# Gripping a Greasy Strand Ringed by Arginines

How does a binder hold a surface that is greasy in the middle and positively charged around it? The target, a HIT domain-containing protein from Xanthomonadales, offers an exposed strand of oily side chains, a helix studded with arginines, and polar loops. The binder is an antibody Fv with a heavy chain (HC) and a light chain (LC). Every structure and binding effect described here is computed, presumably a reasonable guess, and none is a measurement.

Target sequence: MDANLFALVPTHHYAGIQGNCLVIPRGHYENVLDMPDELGREVFRATRRLAHAMLAAFGCEGISTRQHNGPAGNQDVWHYHLHVFPRYANDGLYGGQKVRYATEERIALAARLRAALP

Starting design: VH: DVQLQESGPGLVKPSQSLSLTCSVTGYSYNPFDEDSWIRQFPGNKLEWMGYILDELEIDFNPSLKSRFSITRDTSKNQFFLKLNSVTTEDTATYYCTRDHIFNPDINFWGQGTSVTVSS VL: DIQLTQTTSSLSASLGDRVTISCRASQDIYKNLNWYQQKPDGTVKLLIYYGSKLQSGVPSRFTASGSGRDYSLAISNLEQEDIATYFCQQYLTKPVTFGGGTKLEIK

This is the structural model for those sequences.
């Protein structure tokens, strides 16, 4: 990824939505309100690269992004991060159950995404 | 309770490859953990060599990319460095580290292992 | 790359003293700075994270402050165990970089 960002497959996914990623700045910024504009541009670029990789690697039908900022925005981890989800028709992202990845599954999905990055 | 231990040869000849292992005990692998190699040259200068977070996110100091690699075996709770084509300038103490991108309480360093590159 | 400069490479002080160690970044790092202690035997320990926050288990006589480009570590009531080299480290961007270190000796 870029010098200022990490990307990774987290510990959990929603049922039917394997291969979700986080885009995370190395620097500590509590949420989007603290982010410099320049870093926001880098996050957007990283998200585009991941989205292309998801389309190529998983054959998904769309991409959703999500972030939670502030208590009323459902923020529970106070370091800015952006979720990127590969999406399929009727996959139920909103309201779906969270499932813990098996370690081998998580590692394999991460490797597939890296191989497909443009 | 948590220990990181570097292991590998203490002496390597020029043009050969350096391979080191970091073994972690007392702490189970977590996907948000960042595993890194850092070396300290004679004269105390510290250099970050590179890291692995998972198979999607691996990177290196640009000065080392052509020679350096890092890999991990999460089932053994180990990670590895390989540095190709070493010279006397690679003589250093090599540290492995594990920290967590969200939790600063997770910040562990190995004891360091001295590596000399000499004929 | 972000350079960190610790202009004082060596510092001598007496037991009970207060010393201050400085670190200046080549650009703003938004408090993304750690302080490490390296004992003479080579053992490394995180003291301070995010510019000023005290790591668990570190004595309260260690304090730190700073913002932007300028950061400092203060050690009050110096003890013999504080003989060490102190490094700052930035983690805002890759490559991760360290200051040159400040060696503290007790007279």
């Amino acid at each position: 990824m870029d010098a200022n960002l990490f990307a990774l497959v987290p510990t959990h996914h929603y049922a039917g939505i394997q291969g979700n990623c986080l885009v995370i700045p190395r620097g500590h910024y509590e949420n989007v309100l603290d982010m410099p504009d320049e870093l926001g541009r880098e996050v957007f670029r990283a998200t585009r690269r991941l989205a292309h990789a998801m389309l190529a690697a998983f054959g998904c039908e769309g991409i959703s992004t999500r972030q939670h900022n502030g208590p009323a925005g459902n923020q529970d981890v106070w370091h800015y991060h952006l979720h990127v989800f590969p999406r399929y028709a009727n996959d139920g992202l909103y309201g779906g159950q969270k499932v813990r990845y098996a370690t081998e599954e998580r590692i394999a999905l991460a490797a597939r995404l890296r191989a497909a990055l443009p | 309770d948590v220990q990181l231990q570097e292991s590998g040869p203490g002496l390597v000849k020029p043009s050969q490859s350096l391979s080191l292992t970091c073994s972690v005990t007392g702490y189970s692998y977590n996907p948000f953990d960042e595993d890194s190699w850092i070396r300290q040259f004679p004269g105390n200068k510290l250099e970050w060599m590179g890291y692995i977070l998972d198979e999607l996110e691996i990177d290196f100091n640009p000065s080392l990319k052509s020679r350096f690699s890092i890999t991990r075996d999460t089932s053994k709770n180990q990670f590895f460095l390989k540095l190709n084509s070493v010279t006397t300038e690679d003589t250093a103490t090599y540290y492995c580290t594990r920290d967590h991108i969200f939790n600063p309480d997770i910040n562990f360093w190995g004891q360091g292992t001295s590596v000399t590159v000499s004929s | 790359d972000i350079q960190l400069t610790q202009t004082t490479s060596s510092l001598s002080a007496s037991l009970g003293d207060r010393v201050t160690i400085s670190c200046r970044a080549s650009q703003d790092i938004y408090k993304n700075l750690n302080w490490y202690q390296q004992k003479p035997d080579g053992t490394v320990k995180l003291l301070i994270y995010y510019g000023s926050k005290l790591q668990s288990g570190v004595p309260s006589r260690f304090t730190a402050s700073g913002s932007g480009r300028d950061y400092s570590l203060a050690i009050s009531n110096l003890e013999q165990e504080d003989i060490a080299t102190y490094f700052c480290q930035q983690y805002l961007t890759k490559p991760v970089t360290f200051g040159g270190g400040t060696k503290l000796e007790i007279k």

Residues are counted from the start of each chain. Binder residues always carry HC or LC; all others belong to the target. At the outset, the HC covers the Phe6 to Leu8 strand and the helix from Arg106 to Arg114, while the LC covers Ala3, Asn4 and the Arg26 to Tyr29 loop. This design is the first baseline.

## 1. HC Leu56, LC Leu92 and LC Thr93

Claim: the variant with HC p.Leu56Ile, LC p.Leu92Tyr and LC p.Thr93Ser is predicted to bind about as well as the baseline. True or false? HC Leu56 packs against Ala7, Leu8, Ala110, Leu113 and Arg114, and its backbone hydrogen-bonds to Arg114. LC Leu92 rests on Tyr29. LC Thr93 hydrogen-bonds to Asn4 and to the backbone of Ala3.

False; predicted binding is far worse. The new side chains have no dependable modelled placement, so no contact explains the loss and no single edit can be blamed. The baseline stays.

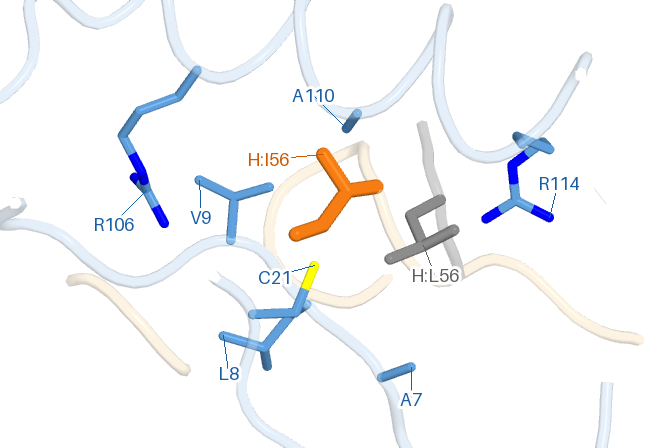
HC p.Leu56Ile near Ala7, Leu8, Ala110 and Arg114, with the old side chain gray, the new one orange and the target blue. In every panel, a dashed line is a polar contact in that particular model; the description keeps to bonds found in a majority of the models.

## 2. HC Asp54, HC Glu55 and HC Asp59

I'm worried that HC p.Asp54Arg, p.Glu55Lys and p.Asp59Asn together might wreck binding. Should I be? HC Asp54 packs on Leu8, hydrogen-bonds to the backbone of Val9 and forms a salt bridge with Arg106. HC Glu55 lies against Ile107, Ala110 and Ala111. HC Asp59 has no steady contact.

Yes, binding is predicted to worsen greatly, so the baseline is unchanged. The new placements are too uncertain to read. A likely contributor is charge: two acids become bases close to Arg106, where repulsion would replace attraction.

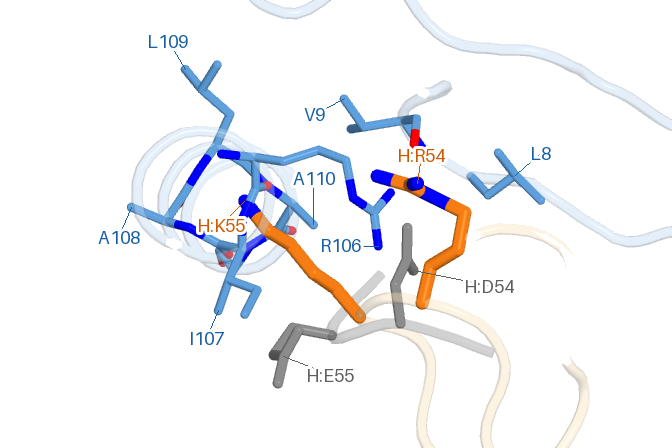
HC p.Asp54Arg and p.Glu55Lys, laid onto the earlier design's pose, near Leu8, Val9, Arg106 and Ala110.

## 3. HC Asp54, LC Tyr91 and LC Lys94

I need a binder at least as good as the baseline. Does the variant with HC p.Asp54Ser, LC p.Tyr91Phe and LC p.Lys94Pro clear that bar? HC Asp54 has the contacts just described. LC Tyr91 only grazes Arg26 and Gly27. LC Lys94 packs on Ala3 and Arg26, and hydrogen-bonds to the backbones of Asp2 and Ala3.

Yes, and it is predicted to surpass it. All three edits enter the new baseline. HC Ser54 stays on Leu8 and hydrogen-bonds to the backbone of Ala7, but its salt bridge is gone. LC Phe91 still only grazes the loop, and LC Pro94 keeps its packing but not its hydrogen bonds. Elsewhere, HC Phe102 gains His81 while HC Glu55 releases Ala110 and Ala111. This mixed tally doesn't explain the gain.

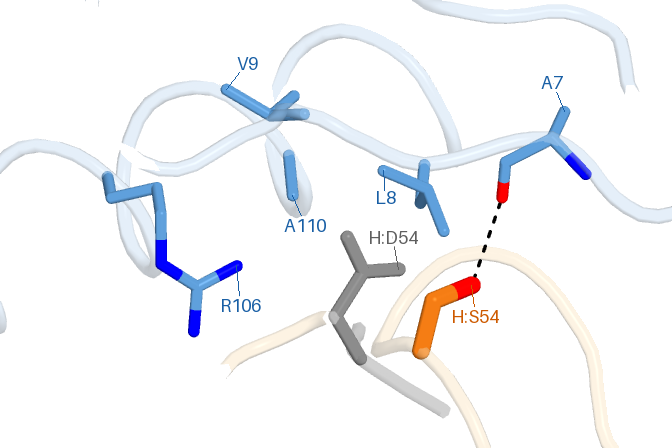
HC p.Asp54Ser near Ala7, Leu8, Val9 and Arg106.

## 4. HC Ile101, LC Tyr50 and LC Thr93

What's the verdict on HC p.Ile101Ala, LC p.Tyr50Arg and LC p.Thr93Ser? HC Ile101 packs on Phe6 and Ile24, LC Tyr50 packs on His28, and LC Thr93 hydrogen-bonds to Asn4.

Unfavourable, with much weaker binding predicted; the baseline holds. None of the new side chains is placed reliably. Alanine is too small to fill isoleucine's space between greasy neighbours, which may contribute, but the three edits can't be separated.

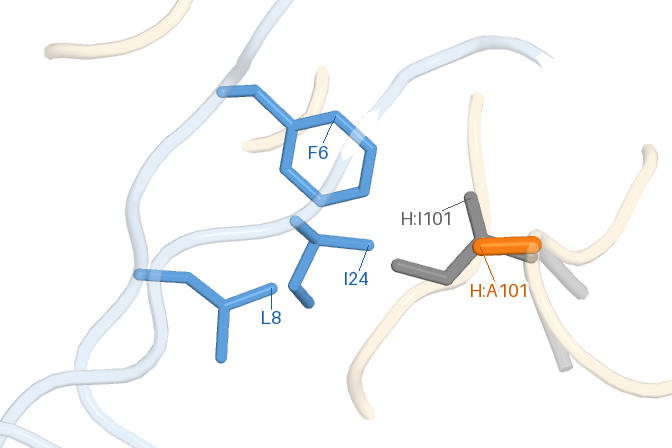
HC p.Ile101Ala near Phe6, Leu8 and Ile24.

## 5. LC Leu92 alone

Claim: the LC p.Leu92Tyr variant and the baseline are predicted to bind about equally. True or false? LC Leu92 packs on Tyr29.

True, about equally, and the baseline is kept. LC Tyr92 makes only glancing contact with Asn4 and Tyr29. Across the interface, HC Leu56 gains Arg106, Ile107 and a backbone hydrogen bond with Val9, but releases Ala7; HC Ser54 loses its hydrogen bond to Ala7 and HC Phe32 leaves Pro10. These gains and losses may roughly cancel.

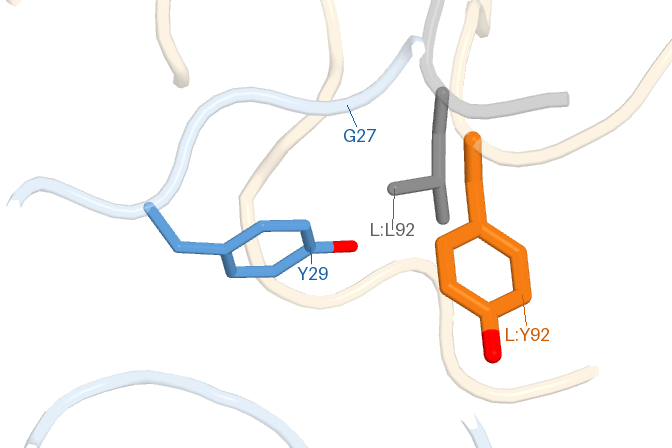
LC p.Leu92Tyr near Gly27 and Tyr29.

## 6. HC Phe102

I'm worried HC p.Phe102Leu might wreck binding. Should I be? HC Phe102 packs on Ile24, Val77, His79 and His81.

No, it is predicted to leave binding about the same, and the baseline stays. HC Leu102 holds only Ile24 and His79. HC Phe32 picks up Ile24, while HC Leu53 lets go of Leu8. Leucine is smaller but still greasy, which may be enough here.

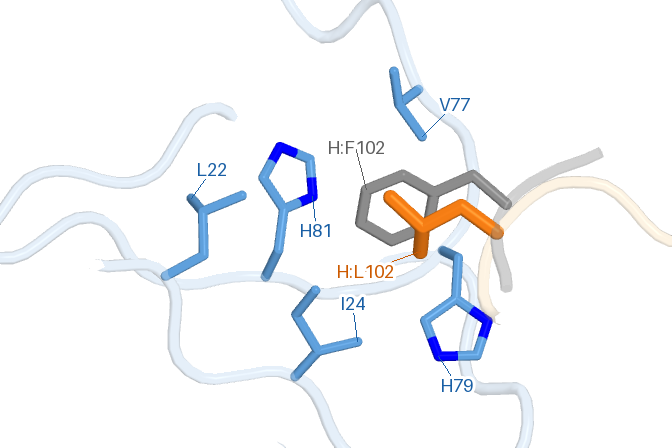
HC p.Phe102Leu near Ile24, Val77, His79 and His81.

## 7. HC Leu56, LC Leu92 and LC Thr93 again

I need a binder at least as good as the baseline. Does the variant with HC p.Leu56Arg, LC p.Leu92Phe and LC p.Thr93Ser clear that bar? HC Leu56 now packs on Ala7, Leu8, Leu113 and Arg114, LC Leu92 on Tyr29, and LC Thr93 hydrogen-bonds to Asn4.

No, it is predicted to fall far short, so the baseline remains. No new side chain settles into a trustworthy position. Placing a positive charge among greasy residues and beside Arg114 is a plausible problem, though not an isolated one.

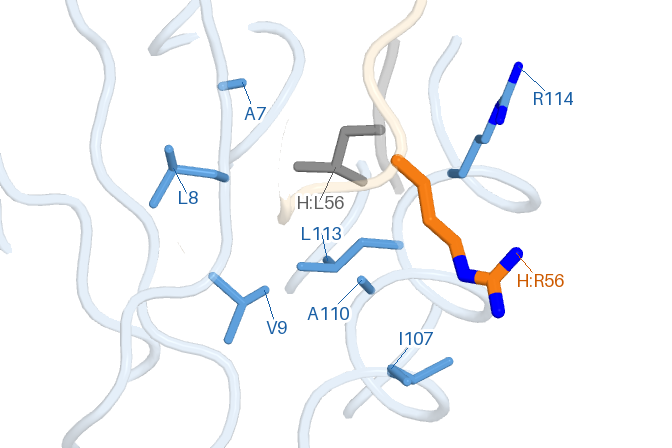
HC p.Leu56Arg, laid onto the earlier design's pose, near Ala7, Leu8, Leu113 and Arg114.

## 8. HC Ser54, HC Asp59 and LC Asn32

What's the verdict on HC p.Ser54Tyr, HC p.Asp59Glu and LC p.Asn32Ser? HC Ser54 packs on Leu8 and hydrogen-bonds to the backbone of Ala7. HC Asp59 merely brushes Ala3. LC Asn32 packs on Gly27 and His28, and hydrogen-bonds to the backbone of His28.

Unfavourable, with far weaker binding predicted; the baseline stands. The new contacts can't be read with confidence. Tyrosine is much bulkier than serine and may not fit against the strand, but the other edits could share the blame.

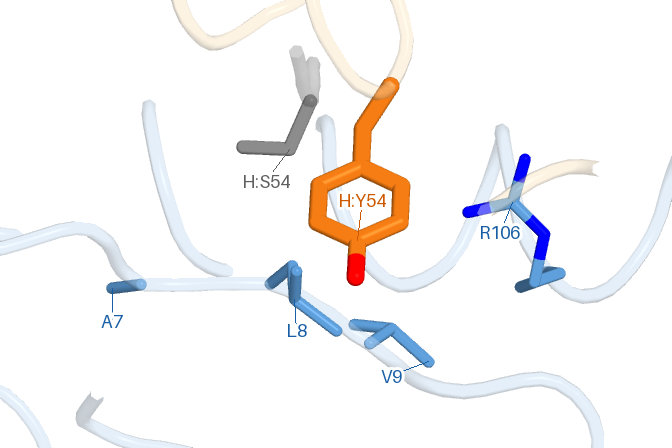
HC p.Ser54Tyr, laid onto the earlier design's pose, near Ala7, Leu8, Val9 and Arg106.

## 9. HC Glu57

Claim: the HC p.Glu57Thr variant and the baseline are predicted to bind about equally. True or false? HC Glu57 packs on Met1 and hydrogen-bonds to the backbone of Ala7.

False; the variant is predicted to bind better, and it becomes the baseline. HC Thr57 keeps the hydrogen bond and packs on Phe6 instead of Met1, while HC Glu55 regains Ala110. A short, uncharged side chain with a methyl group probably suits this greasy strand better than an acid does. As the only edit, it earns the credit.

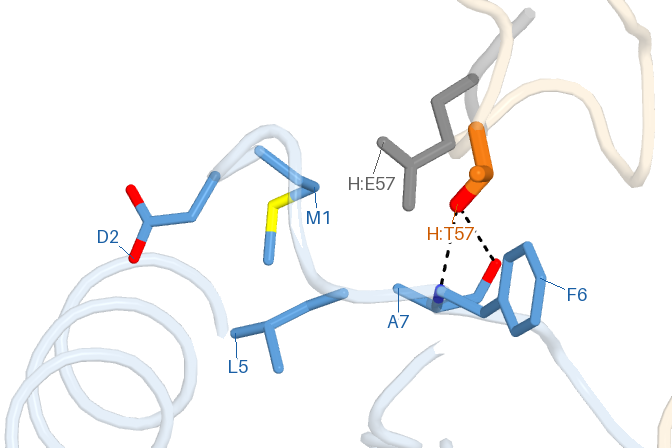
HC p.Glu57Thr near Met1, Leu5, Phe6 and Ala7.

## 10. HC Tyr51, HC Thr57 and HC Ile101

I'm worried that HC p.Tyr51Trp, p.Thr57Ile and p.Ile101Val together might wreck binding. Should I be? HC Tyr51 packs on Phe6 and Arg26, HC Thr57 packs on Phe6 and hydrogen-bonds to the backbone of Ala7, and HC Ile101 packs on Phe6.

Yes, binding is predicted to worsen greatly, and the baseline is retained. HC Trp51 has no steady contact. HC Ile57 moves to Met1 and, with no polar group on its side chain, cannot keep the hydrogen bond, a likely part of the cost. HC Val101 touches Phe6 and Ile24, but HC Glu34 loses its packing on Phe6.

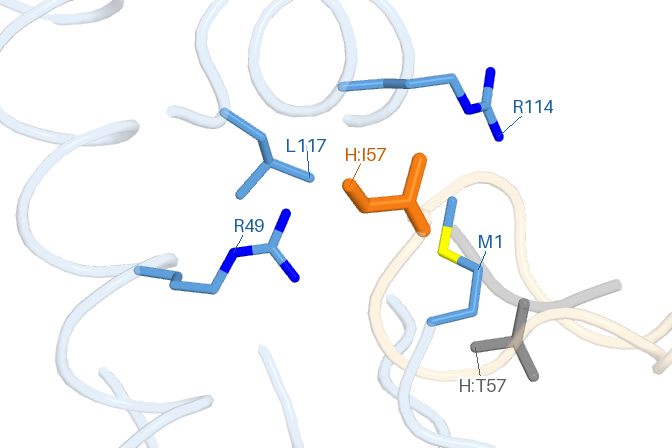
HC p.Thr57Ile, with the old binder laid onto the new pose, near Met1, Arg49, Arg114 and Leu117.

## 11. HC Tyr51, LC Asn32 and LC Leu92

I need a binder at least as good as the baseline. Does the variant with HC p.Tyr51Asp, LC p.Asn32Ala and LC p.Leu92Tyr clear that bar? HC Tyr51 packs on Phe6 and Arg26, LC Asn32 packs on Gly27 and His28 with a hydrogen bond to the backbone of His28, and LC Leu92 packs on Tyr29.

No, it is predicted to fall far short, leaving the baseline as it was. The new side chains lack a reliable placement. Since LC p.Leu92Tyr is predicted to be harmless alone in step 5, suspicion shifts to the other two: aspartate is a poor match for Phe6, and alanine can't make asparagine's hydrogen bond.

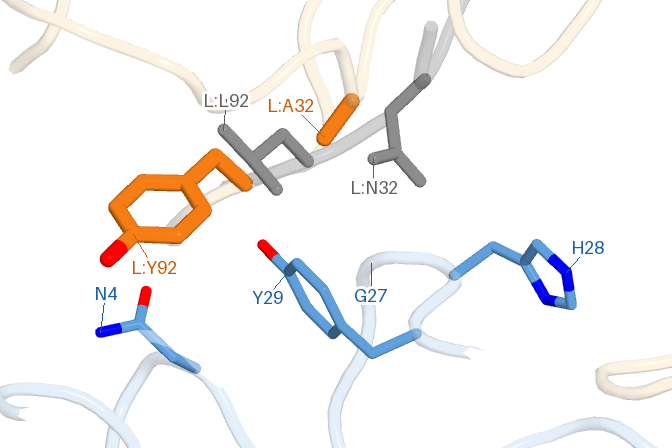
LC p.Leu92Tyr and p.Asn32Ala near Asn4, Gly27, His28 and Tyr29.

## 12. HC Pro31, HC Asp59 and LC Val96

What's the verdict on HC p.Pro31Glu, HC p.Asp59Asn and LC p.Val96Leu? HC Pro31 packs on Thr11 and Arg106, HC Asp59 brushes Ala3, and LC Val96 grazes Arg26.

Favourable: binding is predicted to improve, and all three edits join the baseline. HC Glu31 packs on Leu8, Pro10 and Thr11, and hydrogen-bonds to Thr11 and its backbone. HC Asn59 still only brushes Ala3, while LC Leu96 packs on Arg26. HC Glu55 now forms a salt bridge with Arg106, and LC Tyr50 hydrogen-bonds to His28. The added polar contacts may help, but the credit is shared.

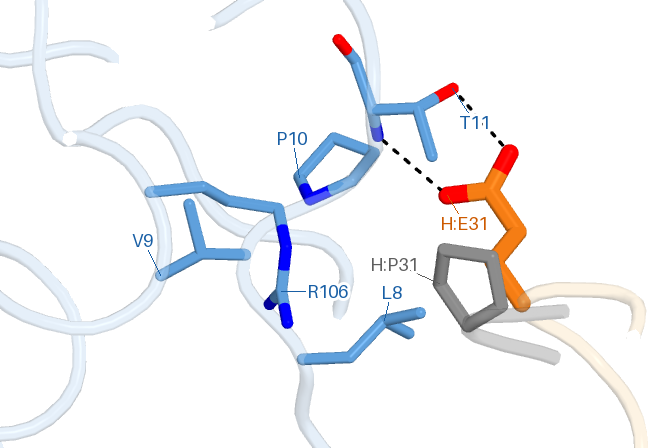
HC p.Pro31Glu near Leu8, Pro10, Thr11 and Arg106.

## 13. HC Phe32, HC Leu53 and LC Leu96

Claim: the variant with HC p.Phe32Asp, HC p.Leu53Ile and LC p.Leu96Val is predicted to bind about as well as the baseline. True or false? HC Phe32 packs on Leu8, Leu22 and Ile24, HC Leu53 on Phe6, and LC Leu96 on Arg26.

False; predicted binding is far worse, and the baseline is kept. HC Asp32 gains a salt bridge with Arg106 but keeps only Leu8 of its greasy contacts. HC Ile53 still packs on Phe6, LC Val96 only grazes Arg26, and the whole pose shifts. Swapping a large aromatic for a small acid among oily residues is the likeliest cost.

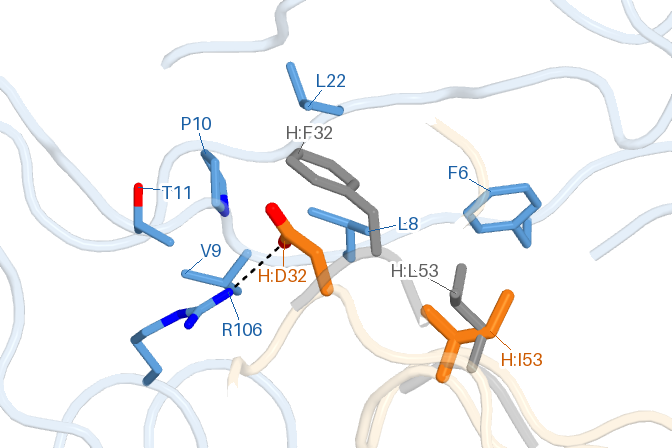
HC p.Phe32Asp and p.Leu53Ile near Phe6, Leu8, Leu22 and Arg106.

## 14. LC Leu92 on the newer baseline

I'm worried LC p.Leu92Tyr might wreck binding now that the baseline has changed. Should I be? LC Leu92 still packs on Tyr29.

No, it is again predicted to leave binding about the same, so the baseline does not move. LC Tyr92 only skims Asn4 and Tyr29, while LC Asn32 gains a hydrogen bond to Tyr29 and LC Phe91 packs on Gly27. Those neighbours may offset the looser contact.

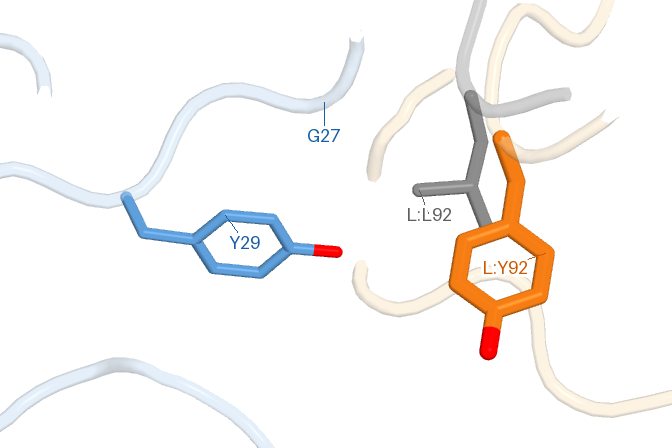
LC p.Leu92Tyr near Gly27 and Tyr29, in the later baseline.

## 15. LC Asn32, LC Pro94 and LC Leu96

I need a binder at least as good as the baseline. Does the variant with LC p.Asn32Ile, p.Pro94Arg and p.Leu96Ser clear that bar? LC Asn32 packs on Gly27 and hydrogen-bonds to the backbone of His28, LC Pro94 packs on Ala3 and Arg26, and LC Leu96 packs on Arg26.

No, it is predicted to fall short, and the baseline stays. LC Arg94 gains a salt bridge with Asp2, but LC Ile32 loses the hydrogen bond and LC Ser96 has no steady contact. The pose shifts too, and HC Glu31 trades Leu8 and Pro10 for a salt bridge with Arg106. New charge pairs apparently don't repay what is lost.

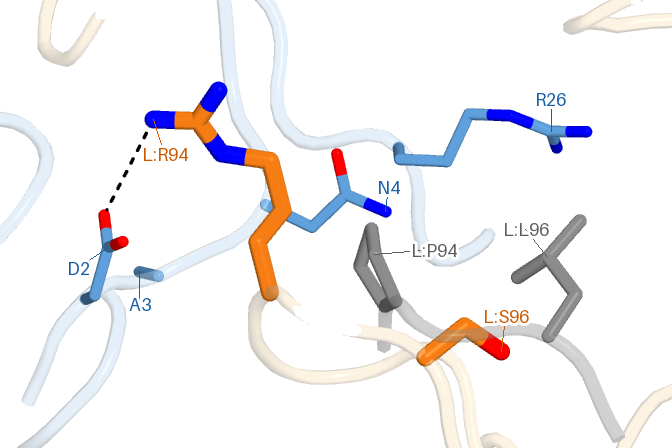
LC p.Pro94Arg and p.Leu96Ser near Asp2, Ala3, Asn4 and Arg26.

## 16. LC Leu54

What's the verdict on LC p.Leu54Arg? LC Leu54 has no steady contact with the target.

Neutral: predicted binding is about unchanged, and so is the baseline. LC Arg54 touches nothing steadily either, which fits a position away from the interface. Small shifts elsewhere include the loss of LC Tyr50's hydrogen bond to His28.

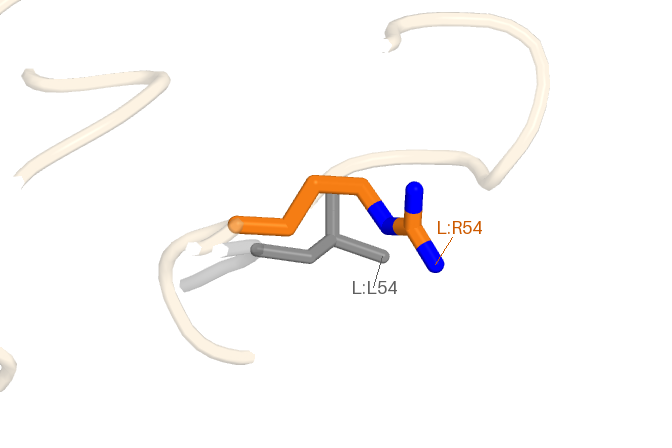
LC p.Leu54Arg, with no target residue close enough to be drawn.

## 17. HC Glu31, HC Leu56 and LC Phe91

Claim: the variant with HC p.Glu31Leu, HC p.Leu56Ile and LC p.Phe91Arg is predicted to bind about as well as the baseline. True or false? HC Glu31 packs on Leu8, Pro10 and Thr11 and hydrogen-bonds to Thr11 and its backbone. HC Leu56 packs on Ala7, Leu8 and Arg114. LC Phe91 brushes the Arg26 to His28 loop.

False; the variant is predicted to bind worse, and the baseline survives. HC Leu31 packs on Pro10, Thr11 and Arg106 but can't make the hydrogen bonds, HC Ile56 keeps only Ala7, and LC Arg91 sits near the like charge of Arg26. Any of these could contribute.

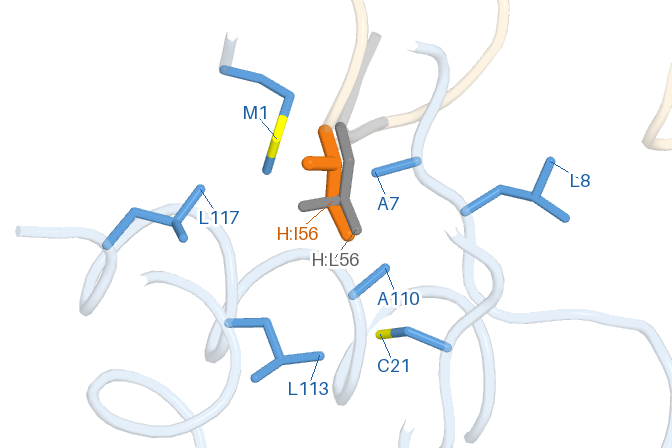
HC p.Leu56Ile near Ala7, Leu8, Ala110 and Leu113.

## What this target wants from a binder

The best design is the baseline set in step 12. It carries HC p.Pro31Glu, p.Asp54Ser, p.Glu57Thr and p.Asp59Asn, plus LC p.Tyr91Phe, p.Lys94Pro and p.Val96Leu, and is predicted to bind far better than the start.

Final design: VH: DVQLQESGPGLVKPSQSLSLTCSVTGYSYNEFDEDSWIRQFPGNKLEWMGYILSELTINFNPSLKSRFSITRDTSKNQFFLKLNSVTTEDTATYYCTRDHIFNPDINFWGQGTSVTVSS VL: DIQLTQTTSSLSASLGDRVTISCRASQDIYKNLNWYQQKPDGTVKLLIYYGSKLQSGVPSRFTASGSGRDYSLAISNLEQEDIATYFCQQFLTPPLTFGGGTKLEIK

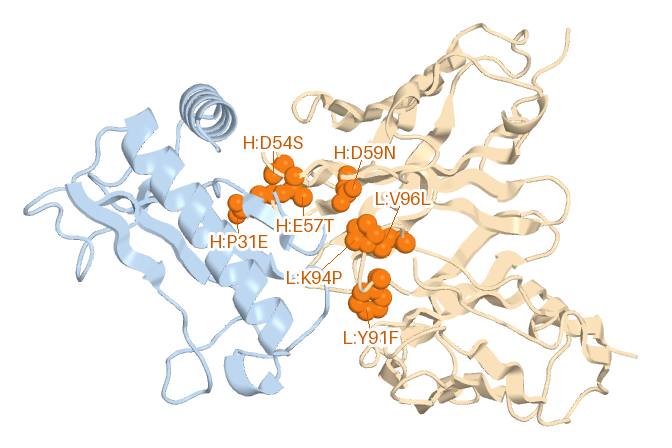
The whole final complex, with the target pale blue, the binder pale orange and the side chains that differ from the start shown as orange spheres.

The predictions favor a greasy HC core over the strand: Phe32, Tyr51, Leu53, Leu56 and Ile101. Replacements at each appear only in losing groups, so the individual costs are unproven. HC Phe102 is more forgiving, since leucine is predicted to serve about as well.

Beside that core, short polar side chains look best. Threonine at HC 57 has the clearest support, having been tested alone. Serine at HC 54 arrives in a winning group, while arginine and tyrosine there appear in losing ones. Glutamate at HC 31 and HC 55 suits Thr11 and Arg106, again on grouped evidence.

On the LC, the predictions favor keeping Asn32, whose serine, alanine and isoleucine replacements all sit in losing groups, and Thr93, whose serine version does the same. Pro94 and Leu96 pack well near Arg26. LC Leu92 accepts tyrosine, and LC 54 seems free to vary.

Above all, be wary of adding positive charge near Arg26, Arg106 or Arg114, and of placing acids in the greasy core. A new salt bridge is no guarantee: in steps 13 and 15 one appears, yet predicted binding still falls.